# Editing a minibinder against CsoR

The target is the copper-sensing transcriptional repressor CsoR.

Target sequence: MHDHKNIIKLLKTAQGQVESVIKMTEDDRYCLDISTQINASIALLKKAQKELLVNHLNTCVLDSINAGSSEEKIEEISVLLKKLL

Starting binder sequence: NARAIHALRQLIEVVREAARNDQEAFEQAAAGLSPEQQGVVPPAERARRRRSRRRRAARFLRRIRRALRAQ

Predicted structure:
Amino acid sequence: MHDHKNIIKLLKTAQGQVESVIKMTEDDRYCLDISTQINASIALLKKAQKELLVNHLNTCVLDSINAGSSEEKIEEISVLLKKLL
Amino acid sequence: NARAIHALRQLIEVVREAARNDQEAFEQAAAGLSPEQQGVVPPAERARRRRSRRRRAARFLRRIRRALRAQ
């Protein structure tokens, strides 16, 4: 329900950050300043990934608890946790 | 199945903790702080905290898996 808007906002903010970094690079700005702004974009994208995982856990795992689930869904979540944490 | 739901909530909180860390990293980088200004947490301690989060998440996921198999 409301989770998509928050994630889209994070992604759109990161998109604007990347556009700014492109301009900084074209203007030959100081490399550490460019690197810092890249890090800002990376942090927003990482946060977006984790919000997606929270949404997935809320819906997919609750559905599995209520209906009985295959081991495949639980293993998928295990892989995602290893990648994102 | 109250045990599975409780473990799920604990797992979600571990993920939310990591998301808060990303928000803090964004705010520090967006403010233009140097690495020396941004954080006081040494790299080794950051690695220990990440391992702790990973271990807690794995434990809570095993509890969910166990509870589902008992249904």

All structures and binding effects described here are predicted by computation, and none is measured in a laboratory.

## The target's A40 patch and binder helix 2

Step 1. What does A29N, in the binder's helix 1, do to binding?

Prediction: The calculation favors it. Alanine touches only target A40, whereas asparagine also reaches T36 and N39 and gains a backbone hydrogen bond with Q37. A small polar side chain seems to suit this largely polar patch. A29N joins the baseline.

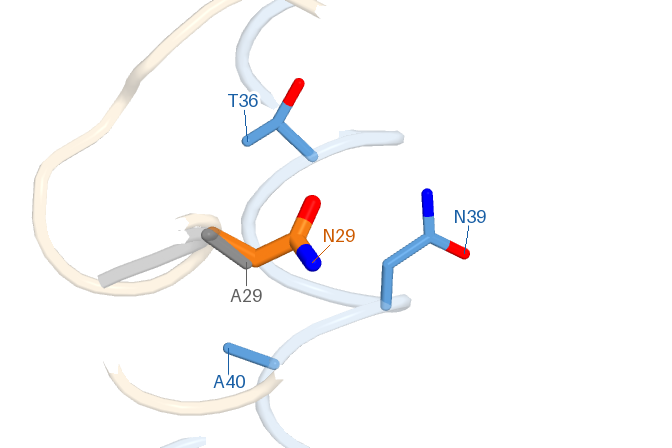
A29N, with the old side chain in gray, the new one in orange and target T36, N39 and A40 in blue. Only one of the repeated predictions is pictured each time, with dashes for its possible hydrogen bonds; the text goes by what most predictions agree on, which may be fewer bonds.

Step 2. How does F60H, in helix 2, compare with this baseline?

Prediction: It is expected to hurt, and is dropped. Neither ring has a steady contact with the target, so the contacts do not explain the loss.

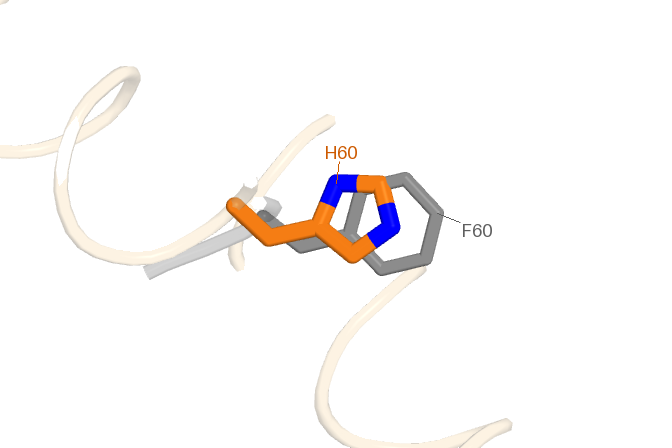
F60H, with no target residue close enough to draw.

Step 3. What follows from N29L?

Prediction: Predicted binding is greatly reduced. Leucine touches only target T36, giving up N39, A40 and the hydrogen bond with Q37, and binder I12, R16 and D22 also lose contacts. A branched hydrocarbon is probably a poor match for this patch. The baseline keeps asparagine.

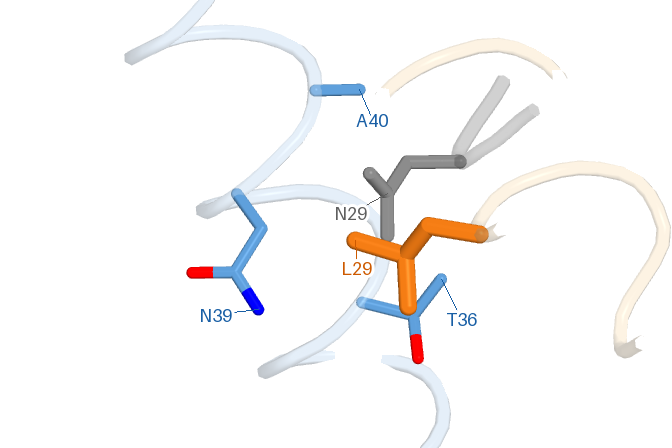
N29L beside target T36, N39 and A40.

## Around target K50 and the hydrophobic surfaces

Step 4. How does the binder fare with A19E, in helix 1?

Prediction: It is predicted to bind much more weakly. Glutamate still touches target K50 but brings its negative charge close to target E51, while binder I12, V15 and A18 lose contacts. The larger side chain may crowd the helix, with repulsion possibly adding to the cost. Alanine stays.

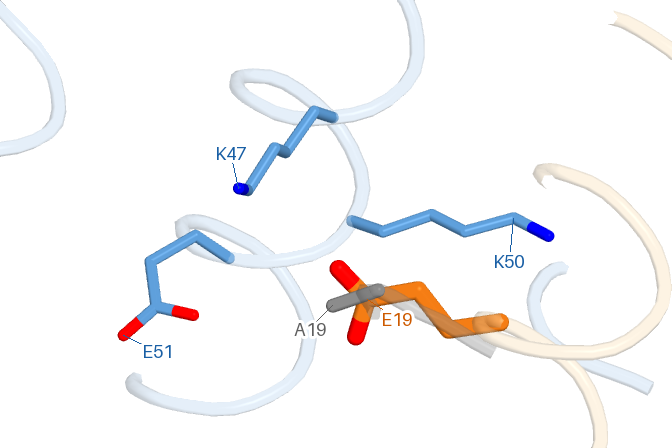
A19E with target K47, K50 and E51.

Step 5. What is the effect of R16K, a turn earlier in that helix?

Prediction: Predicted binding is essentially unchanged. Both side chains are long and positive, and both rest against target V54, so they appear to do the same job. The baseline keeps arginine.

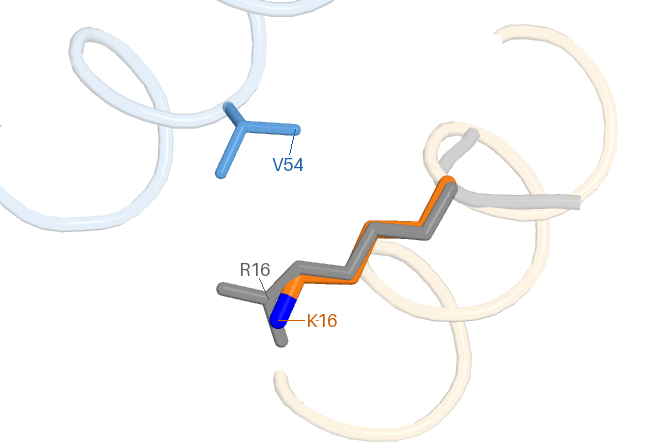
R16K next to target V54.

Step 6. Does I64L, in helix 2, alter binding?

Prediction: The calculation has no clear preference. Isoleucine only grazes target I74, while leucine lies against both V61 and I74. Other gains come with losses, including the contacts of binder L11 with target L57 and L81, so the changes may cancel. The edit is not kept.

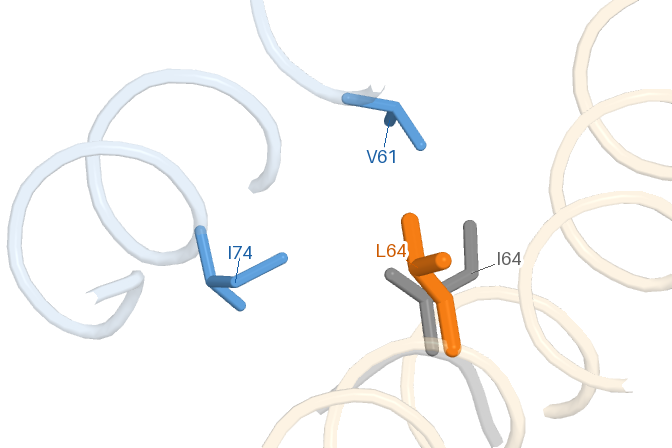
I64L with target V61 and I74.

Step 7. What happens when F26Y adds a hydroxyl to a ring in helix 1?

Prediction: Binding is expected to stay about the same. Either ring covers target A40 and L44, which suggests that the shared aromatic surface is what matters. Phenylalanine remains.

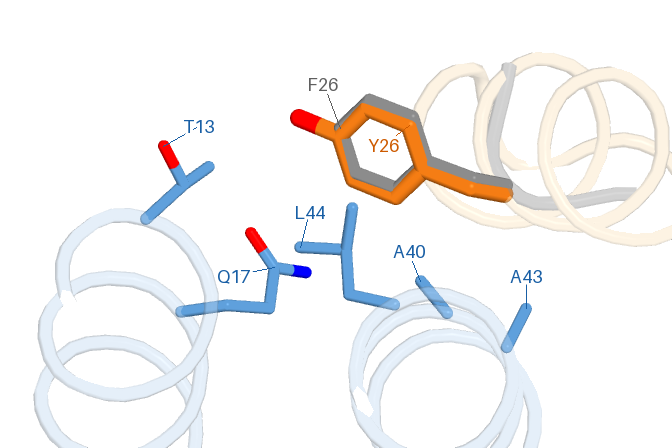
F26Y among target residues including A40, A43 and L44.

Step 8. How do V15I in helix 1 and R54T in helix 2 act together?

Prediction: The calculation strongly disfavors the pair, and neither is kept. Isoleucine retains valine's contacts with target K50, L53 and V54. The short threonine, however, loses arginine's contact with target L85 and its hydrogen bond to that residue's backbone. That loss is a plausible cause, but extra bulk at binder position 15 could also contribute.

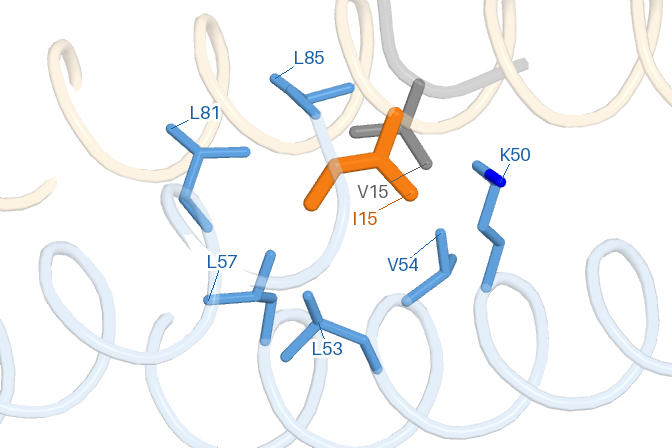
V15I with target residues including K50, L53 and V54.

Step 9. What comes of combining R16K with the loop edit Q38P?

Prediction: Predicted binding is improved, and both edits enter the baseline. Lysine keeps the contact with target V54, and binder D22 gains a hydrogen bond to the backbone of target K47. Since R16K alone is neutral, the gain seems to require Q38P. Binder position 38 has no steady target contact before or after, so proline may act indirectly, perhaps by stiffening the loop.

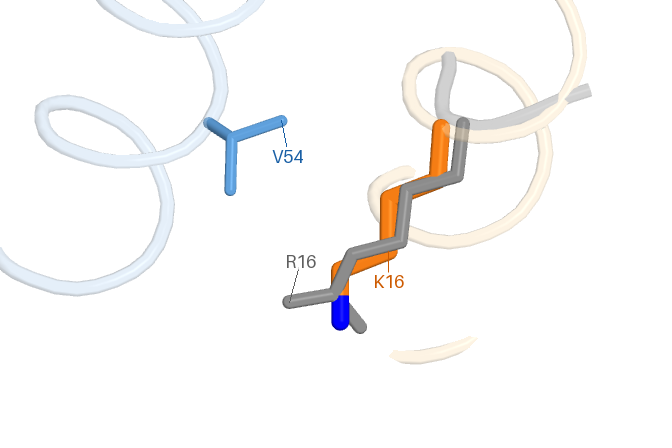
R16K alongside target V54.

Step 10. What does F60H do on this baseline?

Prediction: It leaves computed binding about level and is not adopted. The position again makes no steady target contact, so the contacts cannot say why the outcome differs from step 2. An edit's effect can depend on the surrounding sequence.

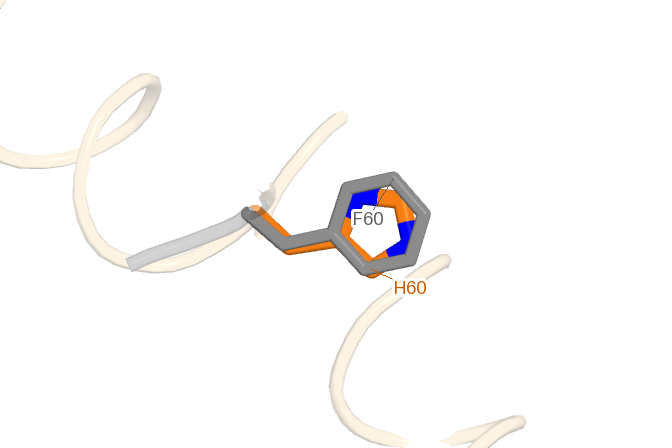
F60H, with no target residue within drawing range.

Step 11. What results from placing two rings in helix 1 with L8F and A18F?

Prediction: The pair is expected to hurt badly. In the baseline, binder L8 meets target L57 and V61, and binder A18 sits against target K50. The variant cannot be placed reliably on the target, so its contacts are unknown. Crowding is plausible, though this step alone cannot assign it to either ring. Both edits are dropped.

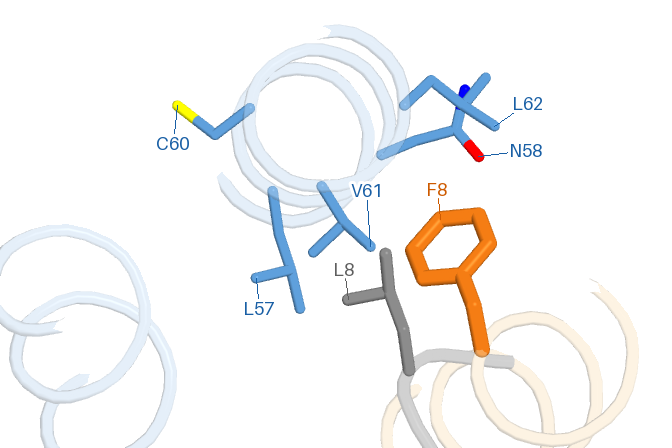
L8F with target residues including L57, C60 and V61.

Step 12. How does A19M, with its long uncharged side chain, compare?

Prediction: Much weaker binding is predicted. Methionine touches target E51 as well as K50, but binder V15 loses target K50 and L53, and binder K16 loses target V54. With glutamate also disfavored here, size looks like the common problem. Alanine is retained.

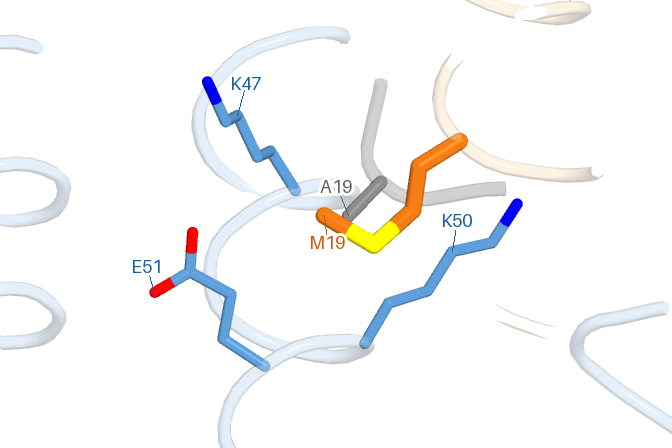
A19M near target K47, K50 and E51.

## Along the target's I74 and L57 helices

Step 13. What does L61H do in helix 2?

Prediction: It sharply reduces predicted binding. Leucine nestles against target I74 and S78, whereas histidine finds no steady partner. The binder shifts, and its N29 and A30 lose their backbone hydrogen bonds with target Q37. A polar ring probably cannot replace this hydrophobic anchor, and leucine stays.

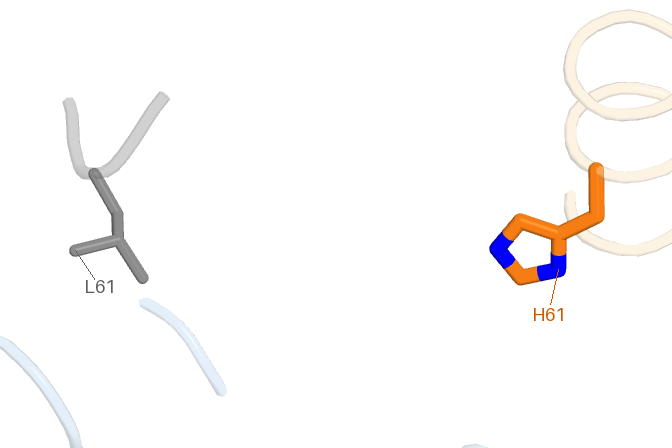
L61H, with the old binder laid onto the new pose and no target residue close enough to draw.

Step 14. What about A19I together with the loop edit V41L?

Prediction: The calculation heavily disfavors the combination, so the baseline stands. Isoleucine adds target E51 to the K50 contact, but binder L8 and D22 lose contacts. Binder position 41 has no steady target partner in either form. The result fits crowding at position 19, although V41L cannot be excluded.

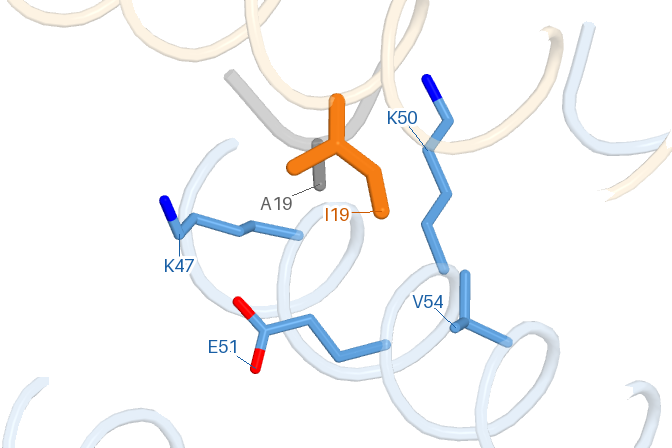
A19I with target K47, K50, E51 and V54.

Step 15. How does L8F behave by itself?

Prediction: Predicted binding is about the same, and leucine is kept. The ring holds on to target L57 and V61 and also reaches C60 and I74, so wider contact need not bring a benefit. The loss in step 11 therefore points to A18F, alone or in combination with L8F.

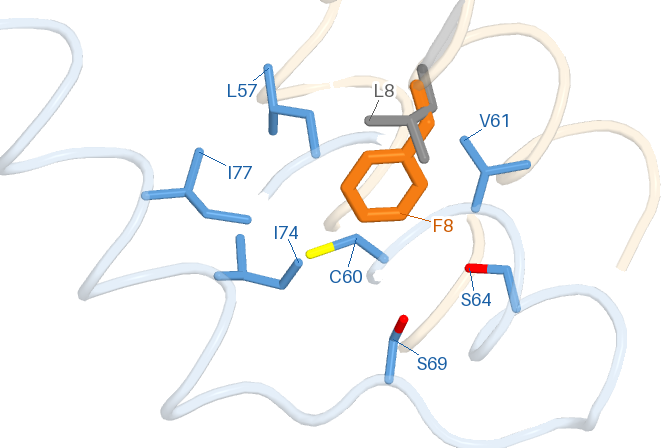
L8F among target residues including L57, C60, V61 and I74.

## Across the interface, from target T36 to L85

Step 16. What is the effect of introducing a charge with N29D?

Prediction: It is expected neither to help nor to hurt. Aspartate keeps target T36, A40 and the backbone hydrogen bond with Q37, although it loses N39, and binder A30 loses its own bond with target Q37. Its short, polar shape may be enough to stand in for asparagine, which stays in the baseline.

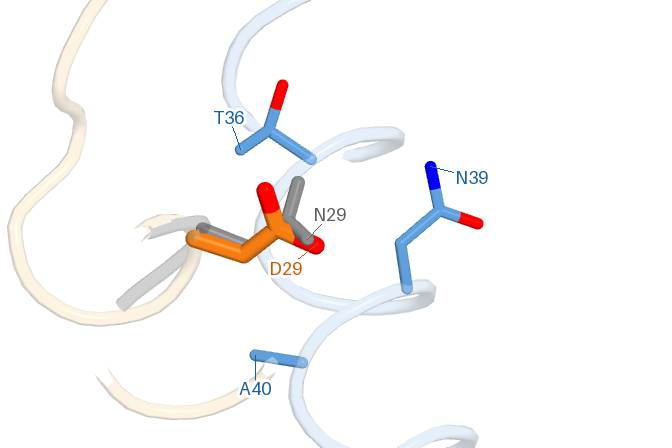
N29D beside target T36, N39 and A40.

Step 17. How does helix 1 respond to V15E and F26V?

Prediction: The variant is predicted to bind far more weakly, and no reliable bound arrangement emerges. V15E puts a charge where valine meets target K50 and the hydrophobic L53 and V54. F26V removes the ring covering target A40 and L44. Either or both could be responsible, and neither is carried forward.

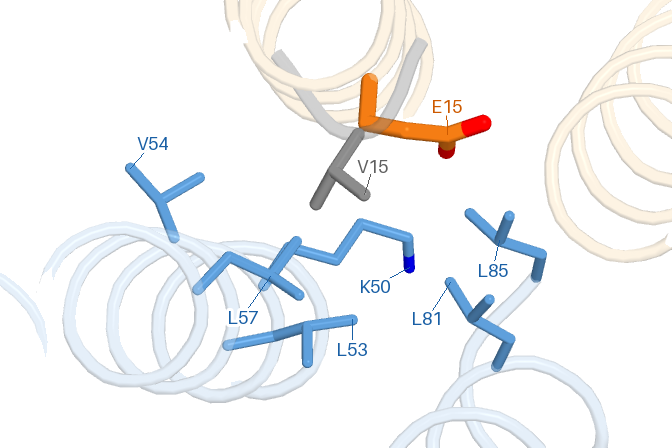
V15E, with the variant laid onto the earlier design's pose, near target K50, L53 and V54.

Step 18. What does I5P do near the start of helix 1?

Prediction: It is expected to hurt considerably and is dropped. Both residues only brush target I65, yet binder L8 loses target L57, and binder D22 and A30 lose hydrogen bonds. Proline lacks the backbone NH used in helical hydrogen bonding, so it may distort the helix that presents these residues.

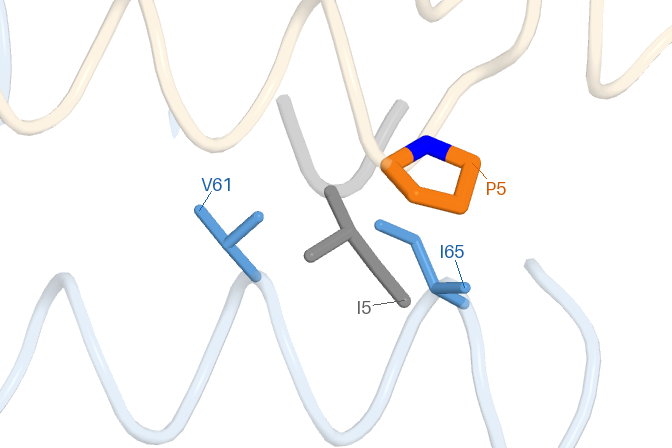
I5P with target V61 and I65.

Step 19. What follows from R53V, in helix 2?

Prediction: The variant is predicted to bind more tightly and becomes the baseline. Arginine has no steady target contact, whereas valine rests against target L85. Binder L61 also gains target I77 and L81, while binder R65 loses its salt bridge with target E75. The added hydrophobic contact appears to outweigh that loss.

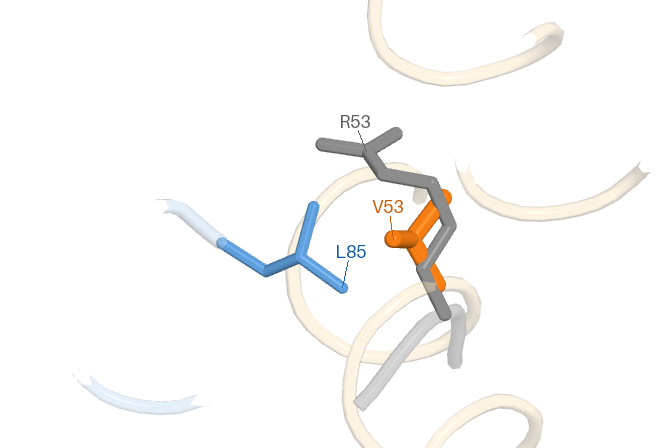
R53V next to target L85.

## The whole interface

The best design overall carries R16K, A29N, Q38P and R53V, and the calculation strongly favors it over the start.

Final binder sequence: NARAIHALRQLIEVVKEAARNDQEAFEQNAAGLSPEQPGVVPPAERARRRRSVRRRAARFLRRIRRALRAQ

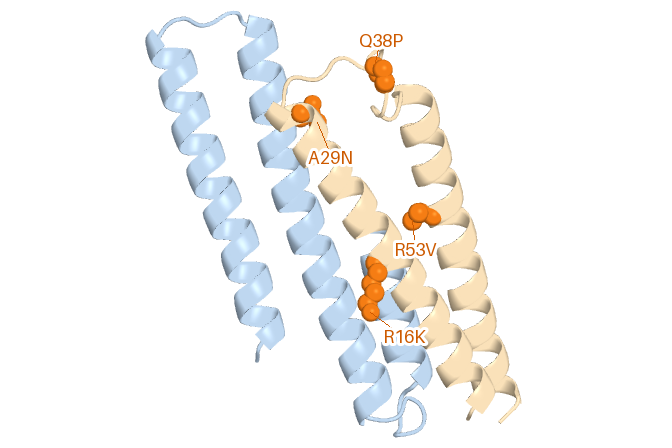
The final complex, with the target in pale blue, the binder in pale orange and side chains that differ from the start as orange spheres.

The predictions favor a hydrophobic face spread across two helices. In helix 1, binder L8, L11, I12 and V15 cover the target surface around L53, V54, L57 and V61, and an aromatic ring at binder position 26 covers target A40 and L44. In helix 2, binder L61, I64 and L68 gather around target I74, while binder V53 meets target L85.

Polar contacts complete the modelled interface. Binder position 29 does best with asparagine or aspartate. Binder D22 pairs with target K50, binder R65 and R69 pair with target E71, and binder R54 reaches the backbone of target L85. Away from the target, proline at loop position 38 is favored alongside K16.

The predictions argue against enlarging binder A19, and probably A18, even when the larger residue gains a contact. They also disfavor leucine at position 29, histidine at the hydrophobic position 61 and proline at position 5 within the helix.